# Shaping a minibinder against the loops of an MmcQ-like protein

The target was an MmcQ-like protein from Rhodobacterales, or possibly one domain of it, with this sequence: MSDPDITALCAALPGASCSQPFGPEADVWKLAGKIFAIVSTMGGGVSVKCRDTETAHLLIEMGRATPAPYLPRGGWVRIMPGTMPPDELAERIATSYAVIRASLPKRLRDQTLA

Its binding site combined exposed loops with neighbouring strands. The starting binder was a helical miniprotein of 85 residues: MSAEEALKKLEELEKKPSLSHPQIQDAYQLVVKILKEEGKKLPPKEAKDLKDGFYDAIQEADNPKEVISVAKKYIKEFMKLKKNQ

Co-folded model of the target and the binder:
Amino acid sequence: MSDPDITALCAALPGASCSQPFGPEADVWKLAGKIFAIVSTMGGGVSVKCRDTETAHLLIEMGRATPAPYLPRGGWVRIMPGTMPPDELAERIATSYAVIRASLPKRLRDQTLA
Amino acid sequence: MSAEEALKKLEELEKKPSLSHPQIQDAYQLVVKILKEEGKKLPPKEAKDLKDGFYDAIQEADNPKEVISVAKKYIKEFMKLKKNQ
């Protein structure tokens, strides 16, 4: 999956917003103020939150991901370009969004309904 | 480097009209280094709470100026806790 495809995927998720708090080389995608993805424009991969810390640990052990920069806690991993099939990467992004959405108060979750 | 020197660098960065990616990275890593290495001078619970608070607060930043503001806040809090030892 190319960087434009990853960006389009994040932008299409309900309520997603983007900013560059760490500078122009990384897009930080948020839902209701909470990060769900960090997408590098410099080939540094995409950071996502796993369903749980056990999943993150497994992905790193398998060599499929590395620990996420800036996000040392909470089951975040960084997935480098070309190390994961495009459909699996899309699923990891969708899972991260779902985990973050589930963590929101009901009022904020309801705002993300189509 | 000392927390006092780190704070001066962050204050200089805050005054700039814009910040490059390397400058923002340097600011972030400076705080991480101070809290990790110099935080050993604090009781373990206070050191952990300070680091956790920084990581939580930095995730809420939406622009480079907010990253610098969070960085300054946590260096100042470290300095305050150290003096209370």

One target loop presented P21 and F22, another Y70, L71, P72 and R73, while the strands supplied K30 and I35. Binder residues I24, I58 and V67 gathered around target F22, and binder Y28 and Y55 lay against the second loop. Salt bridges joined binder D52 and D56 to target R73, and binder D62 to target K30.

All structures and binding outcomes here were predicted by computation, and none came from an assay. At each step, mutations were made in the template, meaning the best design up to that point.

## Step 1: V67T

The V67T variant was predicted to bind far more tightly than the template. In binder helix 4, valine had rested against target P21 and F22. Threonine, similar in size, kept the F22 contact and hydrogen-bonded to the P21 backbone, while binder D62 gained a hydrogen bond to target S19. Adding polar bonds without adding bulk probably explained the gain, and V67T was carried forward.

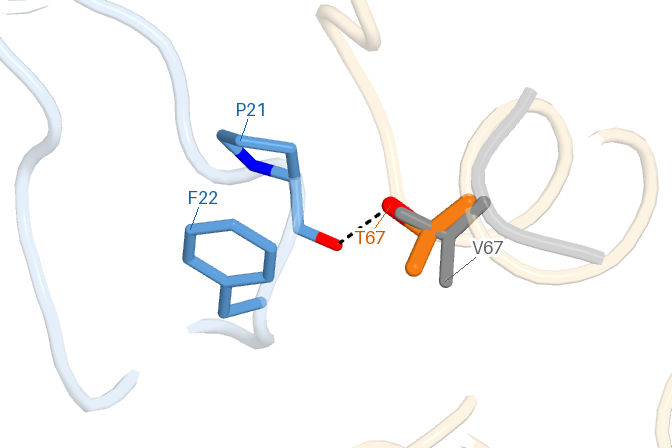
Binder mutation V67T beside target P21 and F22, with the old side chain in gray, the new one in orange and target residues in blue. Only one of the repeated predictions is pictured each time, with dashes for its possible hydrogen bonds; the description keeps to bonds found in a majority of the models.

## Step 2: S20T, H21N, Q25M

After S20T, H21N and Q25M, the binder showed a large loss in predicted affinity. In helix 2, H21 had contacted target F22 and hydrogen-bonded to E25 and Y70, whereas binder Q25 and loop residue S20 had only grazed the site. The variant could not be placed reliably, so its contacts offered no explanation. The template stood.

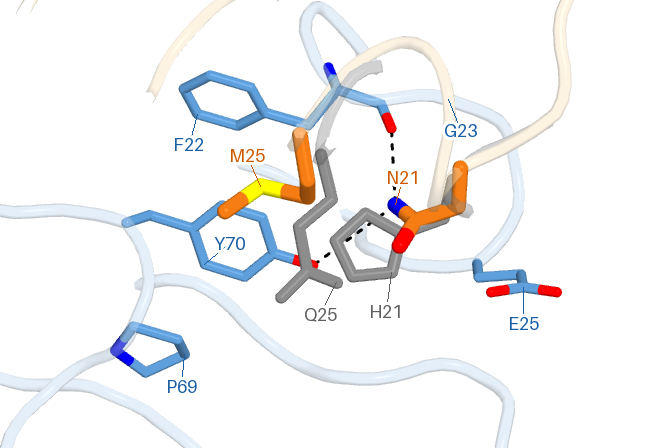
H21N and Q25M near target F22, G23, E25, P69 and Y70.

## Step 3: H21N, T67M

Computed affinity following H21N and T67M turned out higher. Asparagine settled against target P24 and E25, hydrogen-bonding to the latter. Methionine kept the contact with target F22 but gave up the bond to P21. Meanwhile, binder Q25 gained hydrogen bonds to target Y70 and the F22 backbone, perhaps using room the histidine had vacated. Neither mutation could be credited alone, and both entered the template.

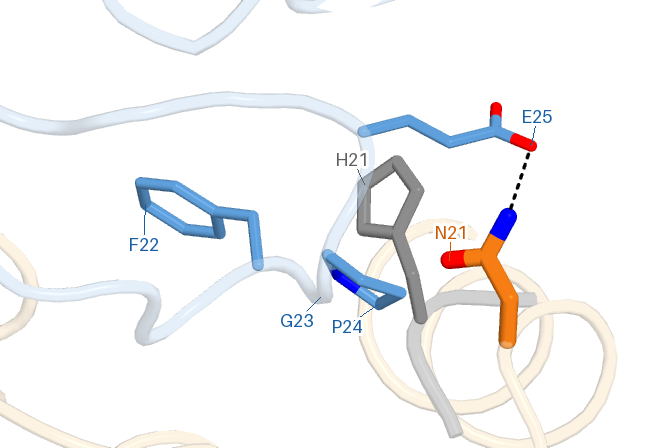
H21N with target F22, G23, P24 and E25, the old binder superimposed on the new pose.

## Step 4: I24L, D52E, D56R

Against this target, the I24L, D52E and D56R variant was modelled as a far worse binder than the template. I24 had touched target F22 and G23. In helix 3, D56 had formed a salt bridge with target R73, which D52 now only brushed. No dependable complex emerged. Repulsion between binder R56 and target R73 was a plausible but unproven cause, and the mutations were dropped.

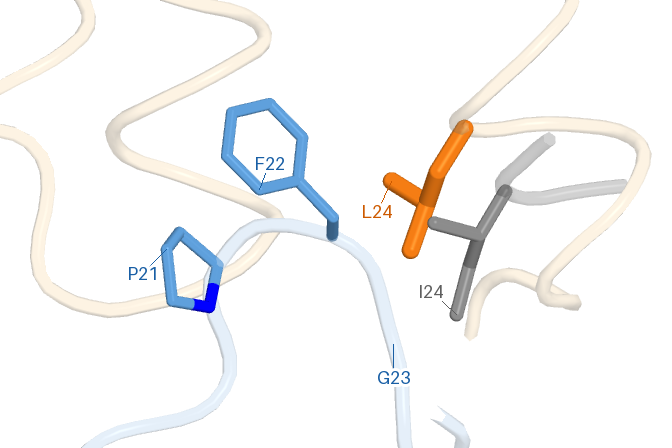
I24L beside target P21, F22 and G23.

## Step 5: Q59E

The Q59E variant was predicted to bind about as tightly as the template. Glutamate in helix 3 preserved the main-chain hydrogen bond to target K30 and the contact with I35. It also reached target K34 and bonded to the I35 backbone. These additions brought no clear advantage, possibly because partly burying a charge has its own cost, and Q59 stayed.

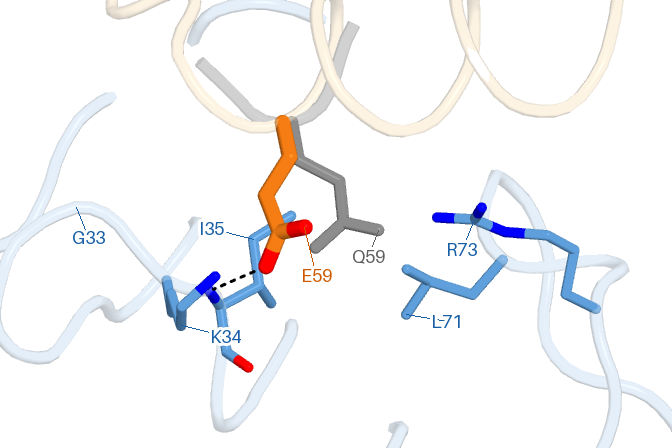
Q59E among target G33, K34, I35, L71 and R73.

## Step 6: Y55F, D62F

After Y55F and D62F, the binder was expected to lose much of its affinity. Y55, in helix 3, had leaned on target P72, while loop residue D62 had hydrogen-bonded to target S19 and paired with K30. Phenylalanine could supply neither polar interaction, making D62F the likelier culprit, although the variant's placement was too uncertain to confirm this. Neither mutation was kept.

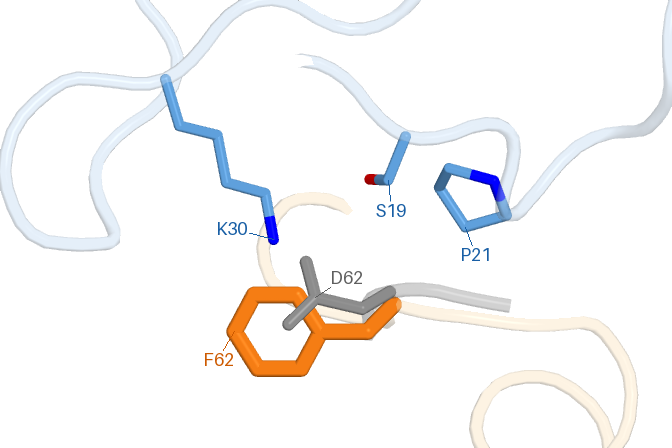
D62F with target S19, P21 and K30, the variant superimposed on the earlier design's pose.

## Step 7: Y55I, N63L

Predicted affinity following Y55I and N63L came out far lower. Isoleucine removed the aromatic ring that had met target P72, whereas loop residue N63 had merely skirted target Q20 and P21. Aromatic rings stack well against proline, so that loss may have mattered, but no trustworthy bound structure was obtained. The template was unchanged.

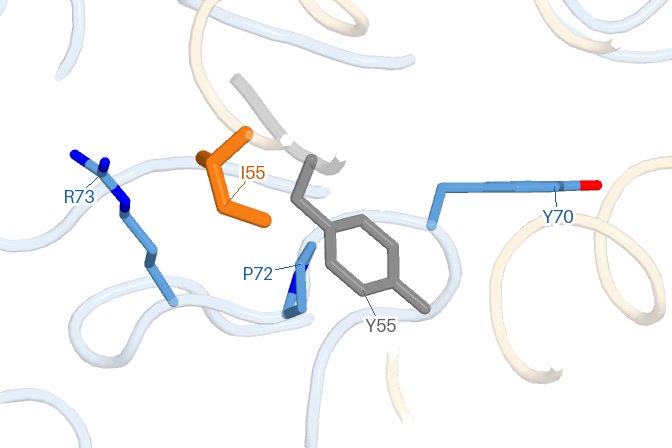
Y55I near target Y70, P72 and R73.

## Step 8: Q25M

The Q25M variant was computed to be a far poorer partner for the target. Methionine lay against target Y70 but lost glutamine's hydrogen bonds to that residue and the F22 backbone. Despite some new contacts elsewhere, binder D56, I58 and P64 parted from target R73, F22 and P21, respectively. This suggested that Q25 helped to seat the whole binder, and it was retained.

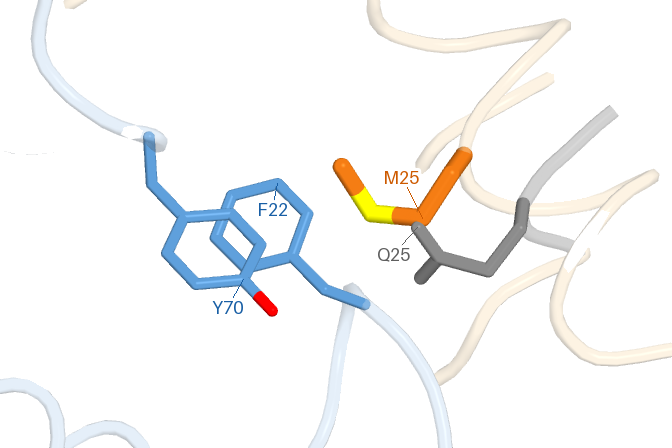
Q25M beside target F22 and Y70.

## Step 9: N21D, P64L

The N21D and P64L variant was predicted to bind much more loosely than the template. N21 had hydrogen-bonded to target E25, and P64, in helix 4, had rested on target P21. Aspartate may have been repelled by E25, or leucine may have disturbed the start of the helix. With no credible binding arrangement, the cause remained open, and both were discarded.

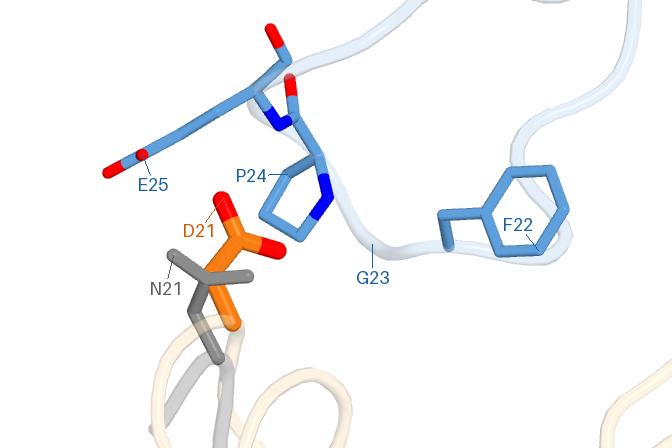
N21D with target F22, G23, P24 and E25, the variant overlaid on the earlier design's pose.

## Step 10: Q25E, K51L, Q59K

After Q25E, K51L and Q59K, the binder showed a loss in modelled affinity. Glutamate at position 25 forfeited the hydrogen bonds to target F22 and Y70, and position 51 made no lasting contact in either form. K59 kept the main-chain bond to target K30 but brought a positive charge close to R73. Both the lost bonds and the repulsion could have contributed. The template stood.

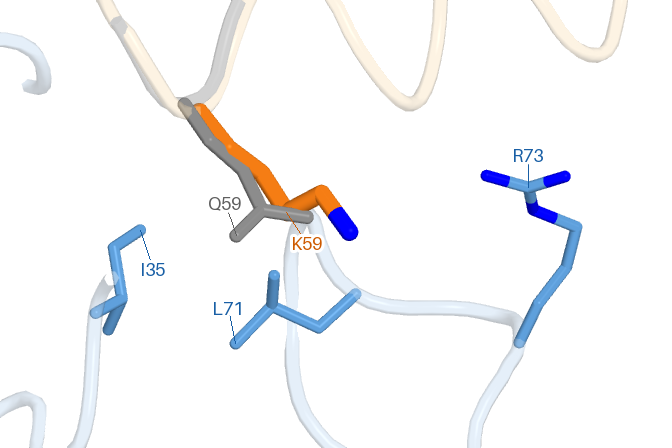
Q59K near target I35, L71 and R73.

## Step 11: I24R, Y55Q, E60Y

Expected affinity following I24R, Y55Q and E60Y fell sharply. I24 had supplied a nonpolar surface for target F22 and G23, as had Y55 for P72, while binder E60 had scarcely reached target K30 and G33. Making those nonpolar contacts polar was a reasonable suspect, though the complex could not be modelled with confidence. Nothing was carried forward.

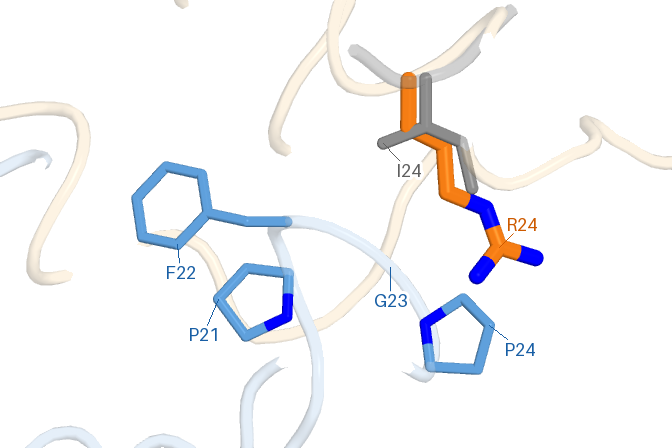
I24R with target P21, F22, G23 and P24, the variant overlaid on the earlier design's pose.

## Step 12: Y28M, A61Q, D62N

For this target, the Y28M, A61Q and D62N variant was a far weaker predicted binder. Y28, in helix 2, had touched target F22 and Y70. The A61 backbone and D62 carboxylate had both held target K30. Losing the ring or the charge might have been responsible, but the variant had no well-defined position to inspect. It was set aside.

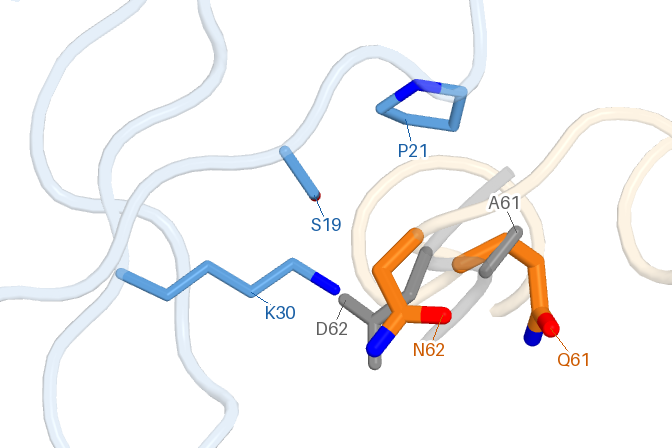
D62N and A61Q with target S19, P21 and K30, the variant superimposed on the earlier design's pose.

## Step 13: Q25I, Y28I, P64D

The Q25I, Y28I and P64D variant was expected to bind far less tightly than the template. The isoleucines replaced an amide and an aromatic ring that had both engaged target F22 and Y70, and aspartate put a charge where proline had met target P21. No reliable geometry was available to separate these effects, and the template remained.

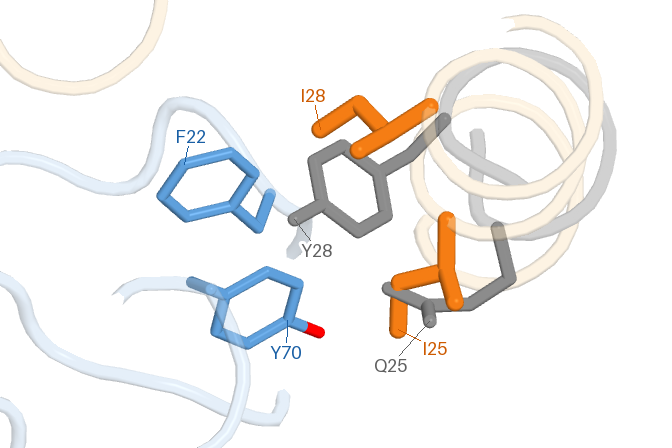
Q25I and Y28I with target F22 and Y70, the variant overlaid on the earlier design's pose.

## Step 14: Q23E, M67V

After Q23E and M67V, the binder was predicted to lose affinity. Position 23, in helix 2, had no stable contact before or after. Valine touched target P21 as well as F22, where methionine had touched only F22, and binder D62 lost its close fit against target S19. These small shifts did not clearly explain the decline. Neither mutation was adopted.

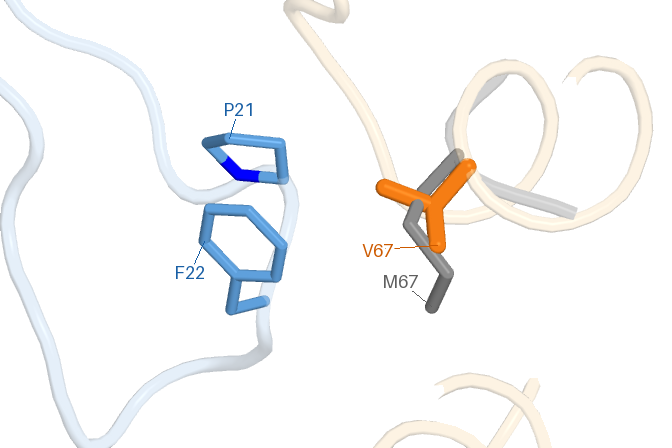
M67V beside target P21 and F22.

## Step 15: K51Q, Q59E, M67T

Modelled affinity following K51Q, Q59E and M67T turned out higher. E59 kept its hold on target K30 and I35, reached L71 and formed a salt bridge with R73. T67 restored the hydrogen bond to the target P21 backbone, while Q51 made no persistent contact. Q59E alone had been neutral and had lacked this bridge, so the benefit apparently depended on its companions. All three entered the template.

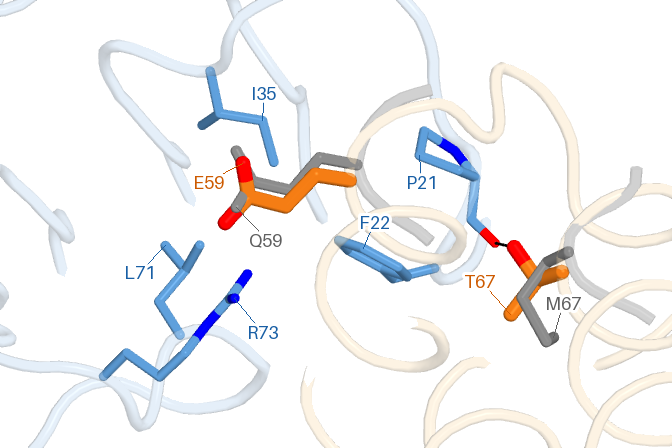
Q59E and M67T with target P21, F22, I35, L71 and R73.

## Step 16: Q23E, Q25M, A27G

Toward the target, the Q23E, Q25M and A27G variant was computed to be a much worse binder. Q25 had now been bonded to target Y70 through the backbone, and methionine exchanged that bond for simple packing. Binder E60 also lost its main-chain bond to target K30, although Y28 and Q29 gained contacts. Positions 23 and 27 stayed off the interface, but glycine may have destabilized helix 2. The template was kept.

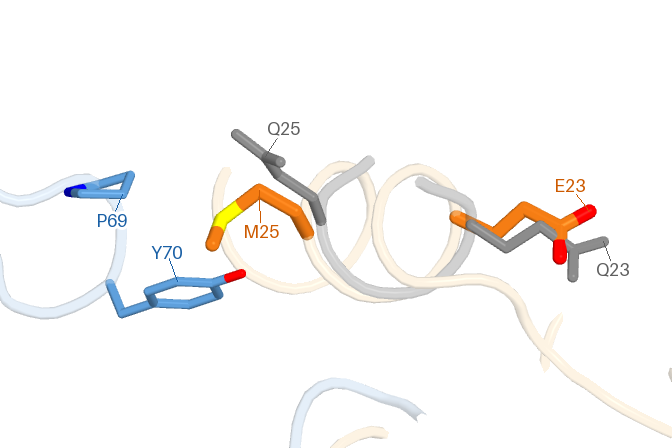
Q25M and Q23E with target P69 and Y70.

## Step 17: S2N, Q25M, S69A

The S2N, Q25M and S69A variant was predicted to bind more loosely than the template. Here M25 both rested against target Y70 and retained the backbone hydrogen bond, but binder N21 lost its bond to the target F22 backbone. Positions 2 and 69 had no consistent contact. Step 8 made Q25M the leading suspect, though the contacts explained its cost only in part. The variant was dropped.

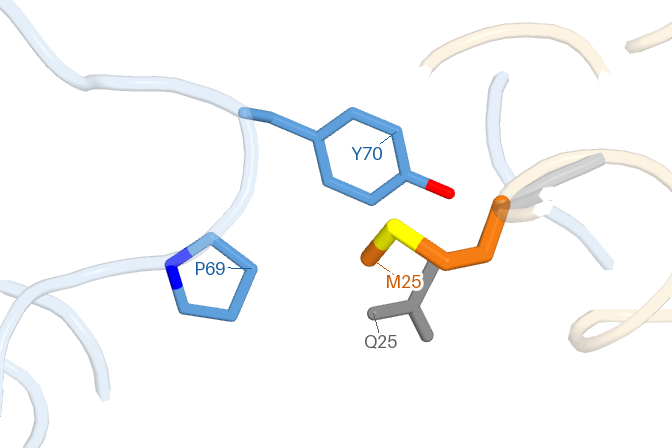
Q25M beside target P69 and Y70.

## The resulting design

The best design came from step 15 and carried H21N, K51Q, Q59E and V67T relative to the start. Its interface was confidently modelled, and it was predicted to bind far better than the starting binder.

Its sequence was: MSAEEALKKLEELEKKPSLSNPQIQDAYQLVVKILKEEGKKLPPKEAKDLQDGFYDAIEEADNPKETISVAKKYIKEFMKLKKNQ

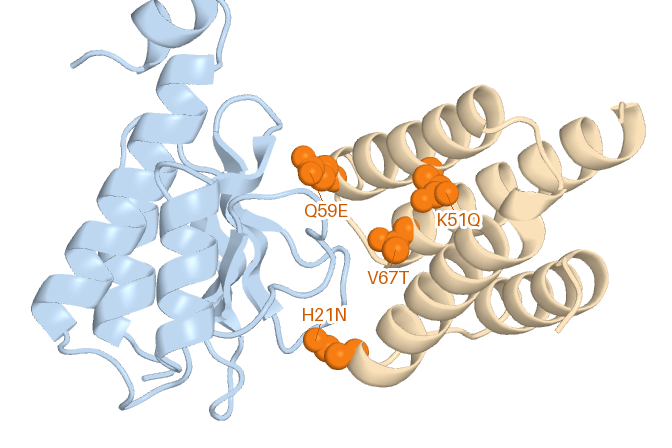
The whole final complex, with the target pale blue, the binder pale orange and side chains that differ from the start as orange spheres.

## What the target wanted from a binder

The predictions favored nonpolar packing around target P21 and F22, edged with hydrogen bonds to that loop's backbone. Binder I24, I58 and P64 provided the packing, and the small, neutral, polar N21 and T67 provided the bonds. Threonine in place of valine at position 67 was the only gain traced to a single mutation.

At the other target loop, the favored design set aromatic Y28 against Y70 and Y55 against P72 and R73. Glutamine was preferred at binder position 25, where every variant with a replacement fared worse, including methionine alone. The target's positive charges were met by acids: binder D52, D56 and E59 surrounded R73, while binder D62 paired with K30 and bonded to S19. The binder backbone from positions 59 to 61 also held K30.

The predictions disfavored variants that put positive charge near target R73 or negative charge near target E25, removed the acid at binder position 62, or replaced binder I24, Y28, Y55 or P64. Those warnings came from combined mutations, so they were less certain for any one position than the preferences for Q25 and T67.